# Designing a minibinder against an SCP domain-containing protein

The target is an SCP domain-containing protein from Actinopterygii.

Target sequence: MCPWVLGGKVSESDRKPPTFTTKDTTSQIRMAGLSANTSNFQKEALEAHNARRQQHGAPPLSLDLDLCRETQKWAEHLVQQNALQHSDTDLGENIYYKWSSNKAPVSGKDAVESWYSEIKDYDFSEPGYQKKTGHFTQVVWKDSQEMGIGLATDGKGKVFVVARYRPAGNITNPGYYERNVLPPQRAG

Starting binder sequence: NRLKEMDEQFKFIEEEFKMLIEELKEAGVSEETIKKIKEAFKKVEKAFDKLMDILVKLNKKLQQ

The two are predicted to dock like this:
């Protein structure tokens, strides 16, 4: 599989009709539960979410490509505005912003692991919103079912990654954090 | 959630500060001056952390 053909280099319908059977490549993408239209960035972000959700007893998220398209538009908006702003939706939303002088690429896993790393600040004995933990709690929020993700860069080292979740997490009403933000399960 | 948004805005400022520091280095600003700027920003970080501690505790009480 050529994961680099992401997004559109060879893009879309331009693909030369195969002179051979390419069943393996197409089947591999579909057997991973993702369509051939899913980028490597989207796959990485979904897989990173679901690996951590599994550790916390949360069902896997599914990737919604329409939500990805809408989320991508928001990521591009953030780059254009050079601002961190949540969108005006009822969805859950995590935003990752990074600047690097060497213009290092950001993978879907990088953004998710950064959000998840907030677990170090979360005290499971006091469920609820806790300082600097709101990205982690959304990543593992049990009741969230679908996600979309977008990635935008200014080409000069600034990167925005946006994830959206349906239904939204981080509901502060009593009982919601206890039910939705479970401690990590022990493997042994 | 307003508190999550405040934390995110401050993280955004921290990243912009990193970029500013690199721009100052490229402009030839002395290490001594850069150190003073970093020390001032650290005080802002500490003040923000204390503010967020207060706001999170208050938010818990108001939800009771």
């Amino acid at each position: 599989m050529c994961p680099w053909v992401l997004g559109g280099k060879v893009s879309e319908s331009d693909r030369k009709p195969p002179t051979f059977t390419t069943k393996d490549t197409t089947s591999q993408i579909r057997m991973a539960g993702l369509s051939a239209n899913t980028s490597n960035f989207q796959k990485e972000a979904l897989e990173a979410h679901n690996a951590r959700r599994q550790q916390h007893g949360a069902p896997p998220l599914s990737l919604d490509l329409d939500l990805c398209r809408e989320t991508q538009k928001w990521a591009e908006h953030l780059v254009q505005q050079n601002a961190l702003q949540h969108s005006d939706t009822d969805l859950g939303e995590n935003i990752y912003y990074k600047w690097s002088s060497n213009k290092a690429p950001v993978s879907g896993k990088d953004a998710v692991e950064s959000w998840y790393s907030e677990i170090k600040d979360y005290d499971f004995s006091e469920p609820g919103y806790q300082k600097k933990t709101g990205h982690f709690t959304q990543v593992v929020w049990k009741d969230s079912q679908e996600m979309g993700i977008g990635l935008a860069t200014d080409g000069k080292g600034k990167v925005f990654v946006v994830a959206r979740y349906r239904p939204a997490g981080n509901i502060t009403n009593p009982g919601y954090y206890e039910r939705n933000v479970l401690p990590p399960q022990r493997a042994g | 959630n307003r508190l999550k948004e405040m934390d995110e805005q401050f993280k955004f400022i921290e990243e912009e500060f990193k970029m500013l520091i690199e721009e100052l280095k490229e402009a030839g600003v002395s290490e001594e001056t850069i150190k003073k700027i970093k020390e001032a920003f650290k005080k802002v970080e500490k003040a923000f952390d204390k503010l967020m501690d207060i706001l999170v505790k208050l938010n818990k009480k108001l939800q009771q």

All structures and outcomes here are computational predictions, and none has been tested in the lab.

Design 1. The substitutions Lys11Glu/Lys18Phe in the binder's first helix make the modelled interaction weaker. Lys11 forms a salt bridge with the target's Glu118, whereas glutamate puts negative charge beside negative charge. Phe18 removes a positive charge near target Lys98 and rests against target Trp99, but the binder shifts and its Asp49 loses a salt bridge to target Lys132. The charge reversal is a plausible cause, though it is not tested alone. The starting sequence remains the template, the best design so far and the basis for the next.

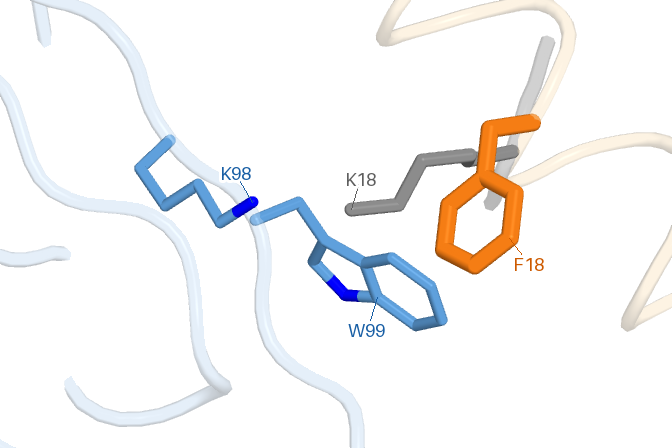
Lys18Phe beside target Lys98 and Trp99, with the old side chain in gray, the new one in orange and target residues in blue. These views use one predicted model apiece and draw its polar contacts as dashes; the discussion ignores those that don't recur across predictions.

Design 2. With Asp7Glu/Met19Glu, predicted binding is essentially unchanged. Glu7 keeps aspartate's hydrogen bonds to the target's Tyr129 and Lys132 backbone, and also reaches Lys131. Glu19 stays against target Trp99 and turns methionine's contact with target Lys158 into a salt bridge. Binder Glu16, however, loses its packing against target Tyr97, which may offset these gains. Neither substitution is kept.

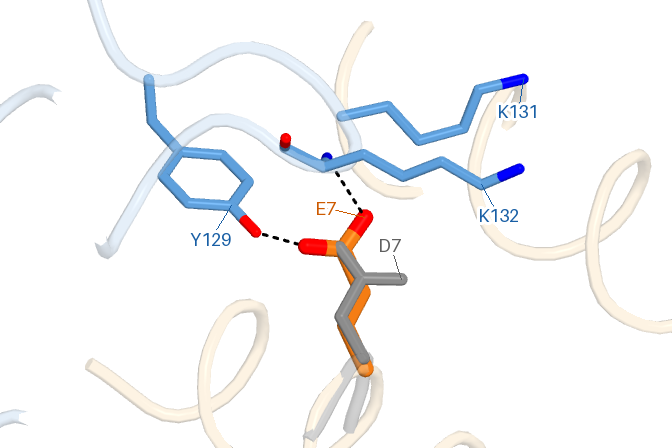
Asp7Glu with target Tyr129, Lys131 and Lys132.

Design 3. Gln63Asn, at the end of the second helix, leaves the modelled interaction about as strong as before. Glutamine only grazes the target's Thr172, and the shorter asparagine brushes its Pro174 instead. Neither amide seems to contribute much at this edge of the interface, and the template keeps Gln63.

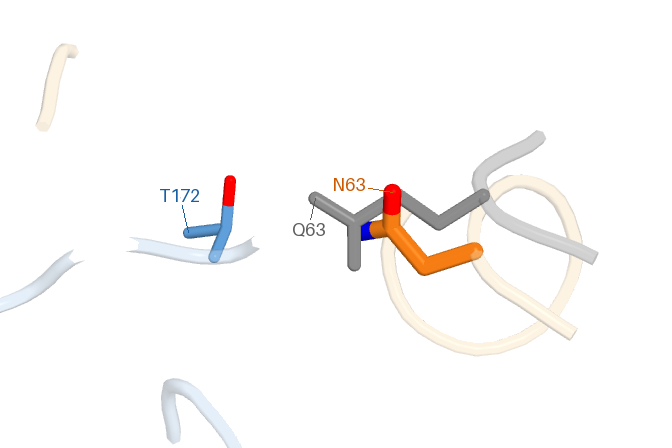
Gln63Asn with target Thr172.

Design 4. Lys18Leu/Asp49Asn is predicted to destabilize the complex. Leu18 removes the like charge near target Lys98 but hardly reaches target Trp99. On the second helix, Asp49 forms salt bridges with the target's Lys131 and Lys132, while neutral asparagine offers only hydrogen bonds. The binder also changes position. These neighboring lysines probably prefer an acidic partner, although losing Lys18, as in design 1, could matter too. The template stands.

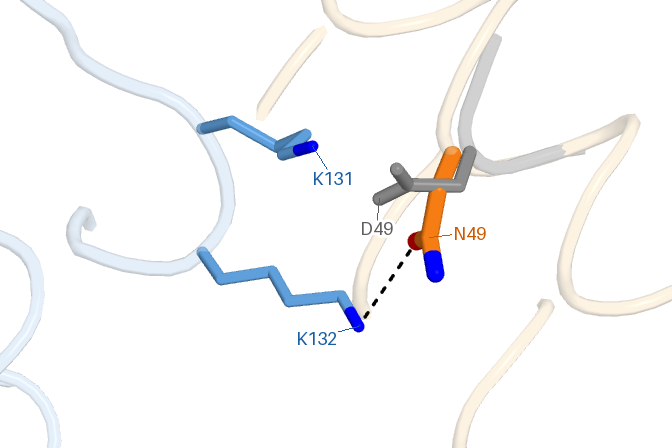
Asp49Asn beside target Lys131 and Lys132.

Design 5. Asp7Glu/Met19Lys makes no appreciable difference to predicted binding and is not carried forward. Glu7 again preserves the hydrogen bonds of Asp7. Lys19 still lies against target Trp99 but brings a like charge close to target Lys158, while binder Gln9 and Gln63 gain packing with target Leu84 and Thr172, respectively. Alongside Glu7, opposite charges at position 19 give much the same result, suggesting that charge there matters little.

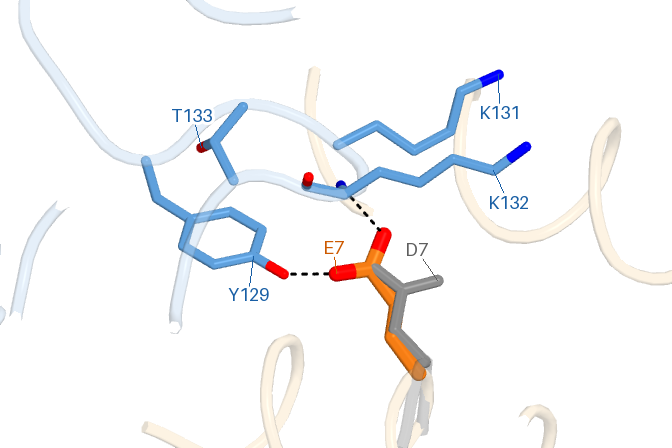
Asp7Glu among target Tyr129, Lys131, Lys132 and Thr133.

Design 6. With Glu22Phe, the modelled interaction gets stronger. Glutamate already touches the target's Trp99, but phenylalanine covers Ser101 as well, and binder Glu15 now packs against the same tryptophan. An aromatic ring is probably a better partner than a carboxylate for the broad, largely nonpolar face of an indole. As the only substitution, Phe22 earns the credit, and this design becomes the template.

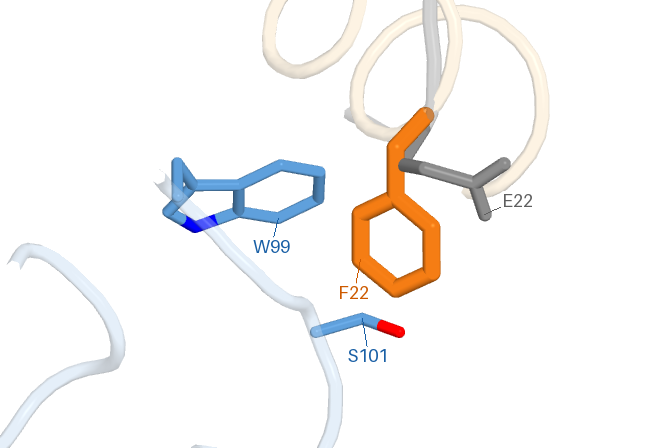
Glu22Phe with target Trp99 and Ser101.

Design 7. Glu8Trp/Lys18Tyr is predicted to bind far more weakly and is discarded. In the template, Glu8 fits against the target's Leu84, His86 and His135 and hydrogen-bonds to the histidines, while Lys18 merely skims target Trp99. The variant cannot be placed reliably, so its contacts are unknown. A reasonable inference is that bulky tryptophan disrupts a site suited to a carboxylate, though Tyr18 may share the blame.

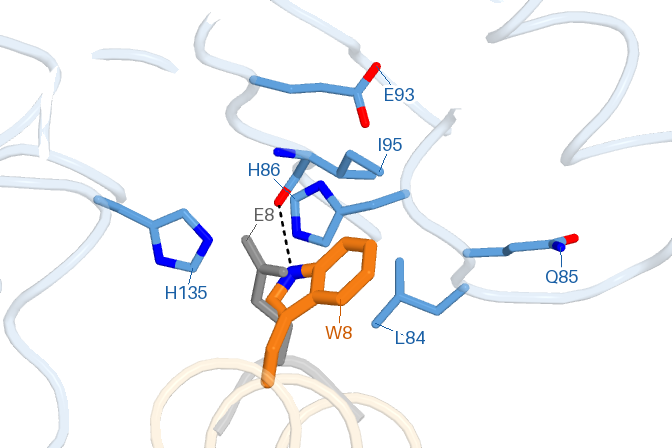
Glu8Trp among target residues including Leu84, His86 and His135.

Design 8. Glu15Tyr/Lys60Leu weakens the modelled interaction, leaving the template as it is. Glu15 lies along the target strand carrying Tyr97, Lys98 and Trp99, and hydrogen-bonds to the Trp99 backbone. Tyrosine retains only the packing with Tyr97 and Lys98, and neighboring binder Glu16 stops packing against target Tyr97. Leu60 gives up lysine's salt bridge to target Glu126 and finds no lasting contact in return. Each substitution removes a polar interaction, so either could be responsible.

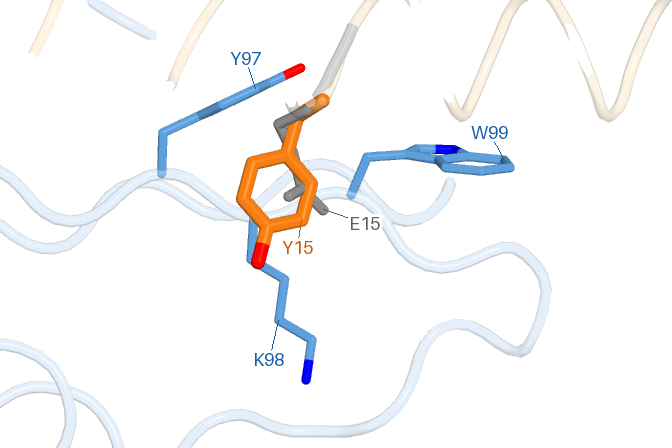
Glu15Tyr alongside target Tyr97, Lys98 and Trp99.

Design 9. For Leu3Met/Phe22Met, the prediction is a less stable complex, and neither substitution is kept. Met3 maintains leucine's contact with target Tyr129 and adds a hydrogen bond through its own backbone. Met22 touches target Trp99 but no longer Ser101, and binder Glu15 and Glu16 lose packing with target Trp99 and Tyr97, respectively. The contacts gained in design 6 are thus undone, suggesting that a flexible chain is a poor stand-in for the ring.

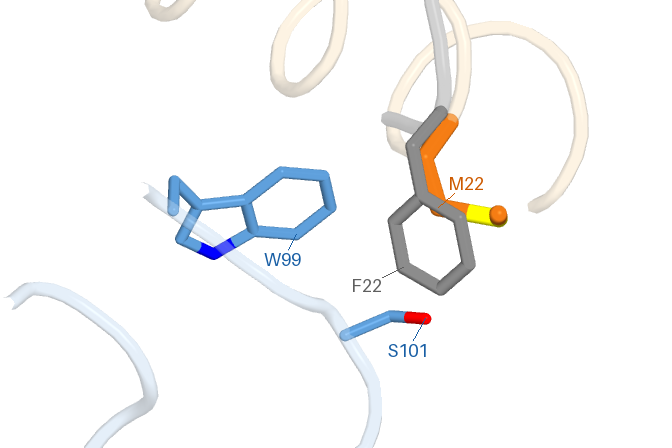
Phe22Met with target Trp99 and Ser101.

Design 10. The Leu3Tyr/Glu15Ala variant is predicted to bind more weakly and is set aside. Tyr3 sits against target Tyr129, as leucine does. Alanine, though, reaches only target Tyr97, giving up glutamate's packing with Lys98 and Trp99 and its hydrogen bond to the target backbone. Shortening position 15 is the likelier explanation.

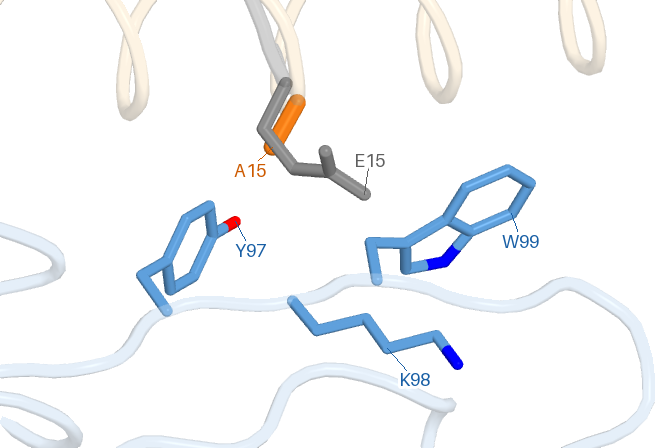
Glu15Ala alongside target Tyr97, Lys98 and Trp99.

Design 11. Leu3Phe has little effect on the modelled interaction. The ring takes over leucine's contact with target Tyr129, and binder Asn1 now touches that residue too, without evident benefit. Tolerance of an aromatic side chain here supports the idea that Ala15 is the main problem in design 10. The template retains Leu3.

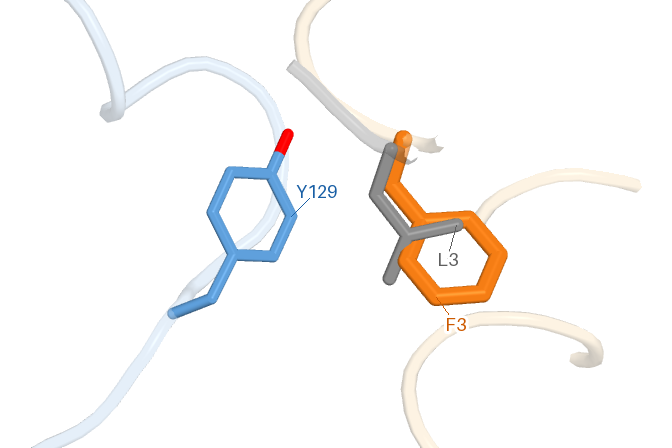
Leu3Phe beside target Tyr129.

Design 12. Phe12Ile is predicted to destabilize the complex severely. Phe12 occupies a hydrophobic patch formed by the target's Ala83, Leu84, Tyr97 and Phe160, of which isoleucine reaches only Leu84 and Tyr97. Binder Glu15 and Glu16 also lose their respective packing with target Trp99 and Tyr97. Being nonpolar is apparently not enough: the smaller, branched side chain seems unable to fill the space as a flat ring does. Phe12 stays.

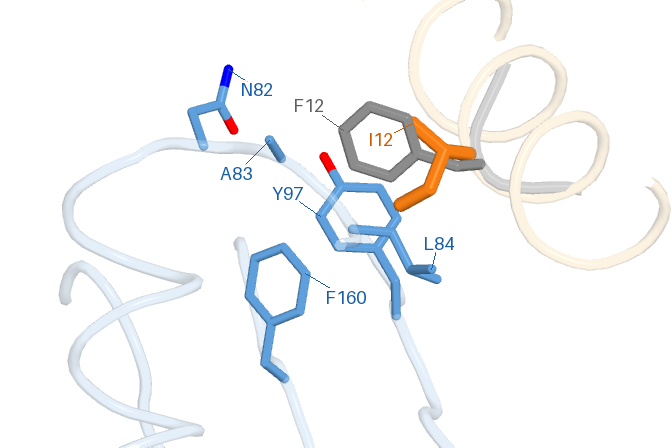
Phe12Ile among target Asn82, Ala83, Leu84, Tyr97 and Phe160.

Design 13. With Asp7Gln/Glu15Phe, the modelled interaction gets much weaker, and the template is unchanged. No trustworthy binding arrangement emerges, so only the old contacts offer clues. Asp7 hydrogen-bonds to the target's Tyr129 and Lys132 backbone, and glutamine removes its charge. Phenylalanine cannot make Glu15's side-chain hydrogen bond to the target's Trp99 backbone. The result fits the other replacements of Glu15, but the substitutions' effects cannot be separated.

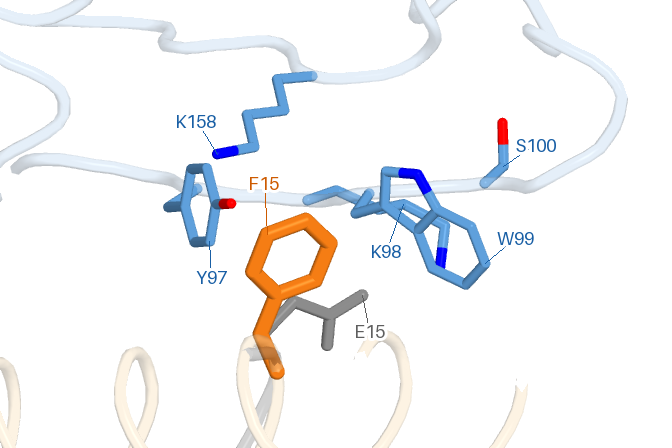
Glu15Phe overlaid on the template's pose, with target residues including Tyr97, Lys98 and Trp99.

Design 14. Lys4Met/Phe10Met is predicted to bind more tightly, and both substitutions enter the template. Met4 loses lysine's hydrogen bonds to the target's Asn94 and Glu93 backbone, yet remains against its Tyr129, Gly134 and His135. Perhaps those bonds do not repay the cost of drawing a charged group out of water. Position 10 has no persistent target contact before or after, but an indirect effect through the binder's fold cannot be excluded.

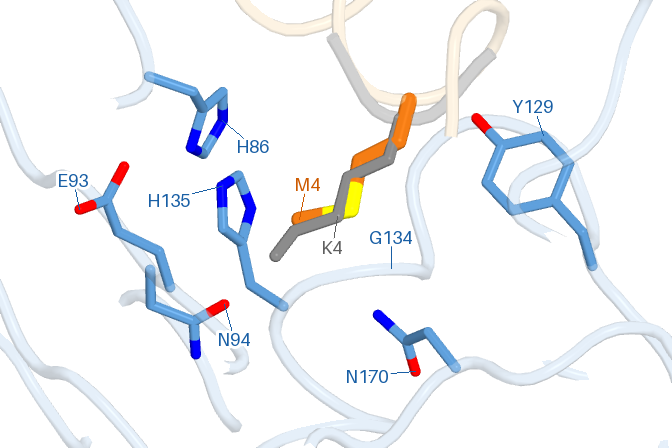
Lys4Met among target residues including Glu93, Asn94, Tyr129, Gly134 and His135.

Design 15. After Met19Leu/Gln63Arg, the predicted stability of the complex is about the same. Leu19 keeps methionine's contact with target Trp99 but loses target Lys158. Where Gln63 only brushes the target, arginine lies against its Thr172 and hydrogen-bonds to that residue's side chain and backbone. Gain and loss may cancel, or both may be minor. Neither substitution is adopted.

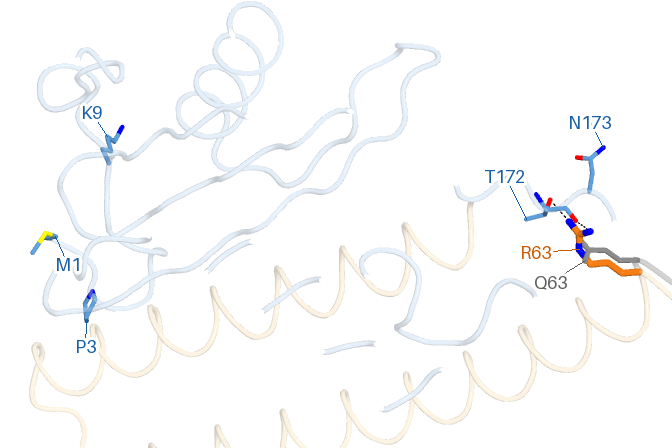
Gln63Arg with target residues including Lys9, Thr172 and Asn173.

Design 16. Met4Phe/Val56Met is predicted to stabilize the complex and becomes the template. Phe4 meets the same target residues as methionine, Tyr129, Gly134 and His135, now with a rigid ring. Val56 touches only target Lys131, whereas the longer methionine extends to Tyr129 and Gln130 as well. Fuller packing around this target loop probably explains the gain, though neither substitution is tested alone. It comes even as binder Leu3 loses its packing with target Tyr129 and binder Lys18 moves close to target Lys98.

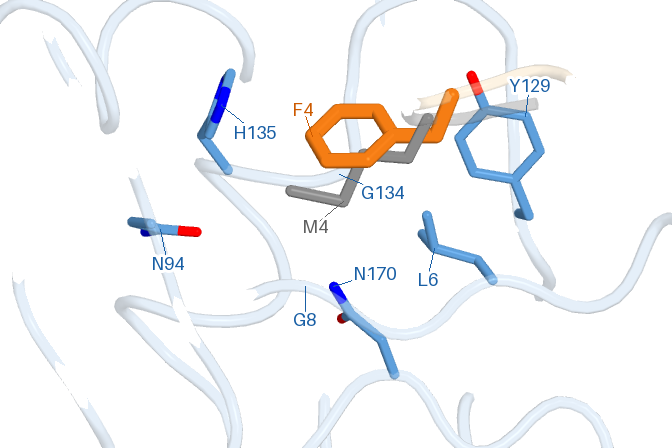
Met4Phe among target residues including Tyr129, Gly134 and His135.

Design 17. Glu8Leu/Asp49Gln makes the modelled interaction far weaker and is not kept. Leu8 touches the target's Leu84, Gln85 and His86, but loses glutamate's hydrogen bonds to His86 and His135. Gln49 replaces the salt bridges to target Lys131 and Lys132 with a hydrogen bond to Lys131. The binder shifts, and its Phe12 and Glu16 lose packing with target Phe160 and Tyr97, respectively. As designs 4 and 7 also suggest, these acidic residues may hold the helices in register.

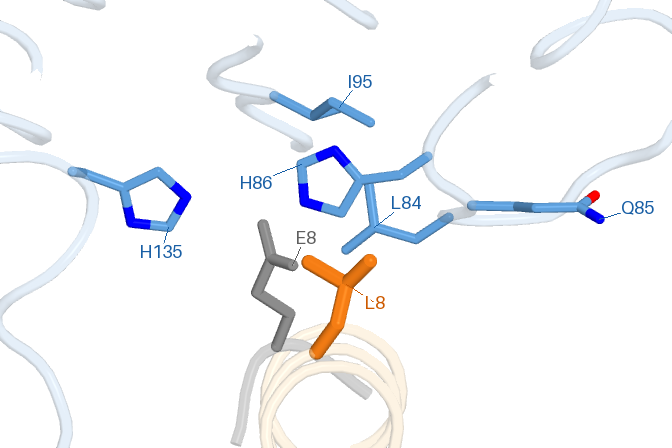
Glu8Leu among target Leu84, Gln85, His86, Ile95 and His135.

The best design overall is design 16. It carries Lys4Phe/Phe10Met/Glu22Phe/Val56Met relative to the start and is predicted to bind far more tightly, with a confidently modelled interface.

Final binder sequence: NRLFEMDEQMKFIEEEFKMLIFELKEAGVSEETIKKIKEAFKKVEKAFDKLMDILMKLNKKLQQ

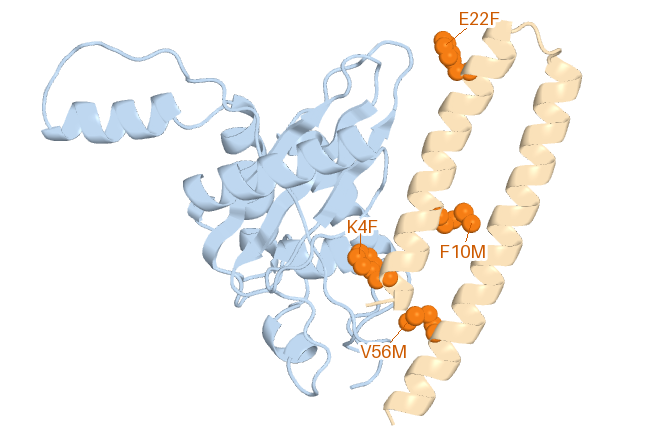
The whole final complex, with the target in pale blue, the binder in pale orange and side chains that differ from the start as orange spheres.

Against this target, the predictions favor aromatic rings spaced along the binder's first helix. Phe12 fills the patch around target Leu84, Tyr97 and Phe160, and Phe22 covers target Trp99 and Ser101. Single substitutions support both choices. Large nonpolar side chains also appear to suit the surface around target Tyr129, where binder Phe4 and the second helix's Met56 are favored as a pair.

Alongside these, the predictions favor keeping well-placed acids: Glu8 for target His86 and His135, Glu15 for the target's Trp99 backbone, and Asp49 for target Lys131 and Lys132. Every design replacing one of them has weaker predicted binding, although each also carries another substitution. Binder Glu16, Asp53 and Lys60 form salt bridges with target Lys158, Lys131 and Glu126, respectively, but their individual importance is untested.

The changes to avoid, on this computed evidence, are exchanging the rings at binder positions 12 and 22 for smaller aliphatic chains, neutralizing positions 8, 15 or 49, and probably placing an acid beside target Glu118. Binder positions 3, 19 and 63 appear more tolerant, but the extra contacts seen there come with no predicted gain.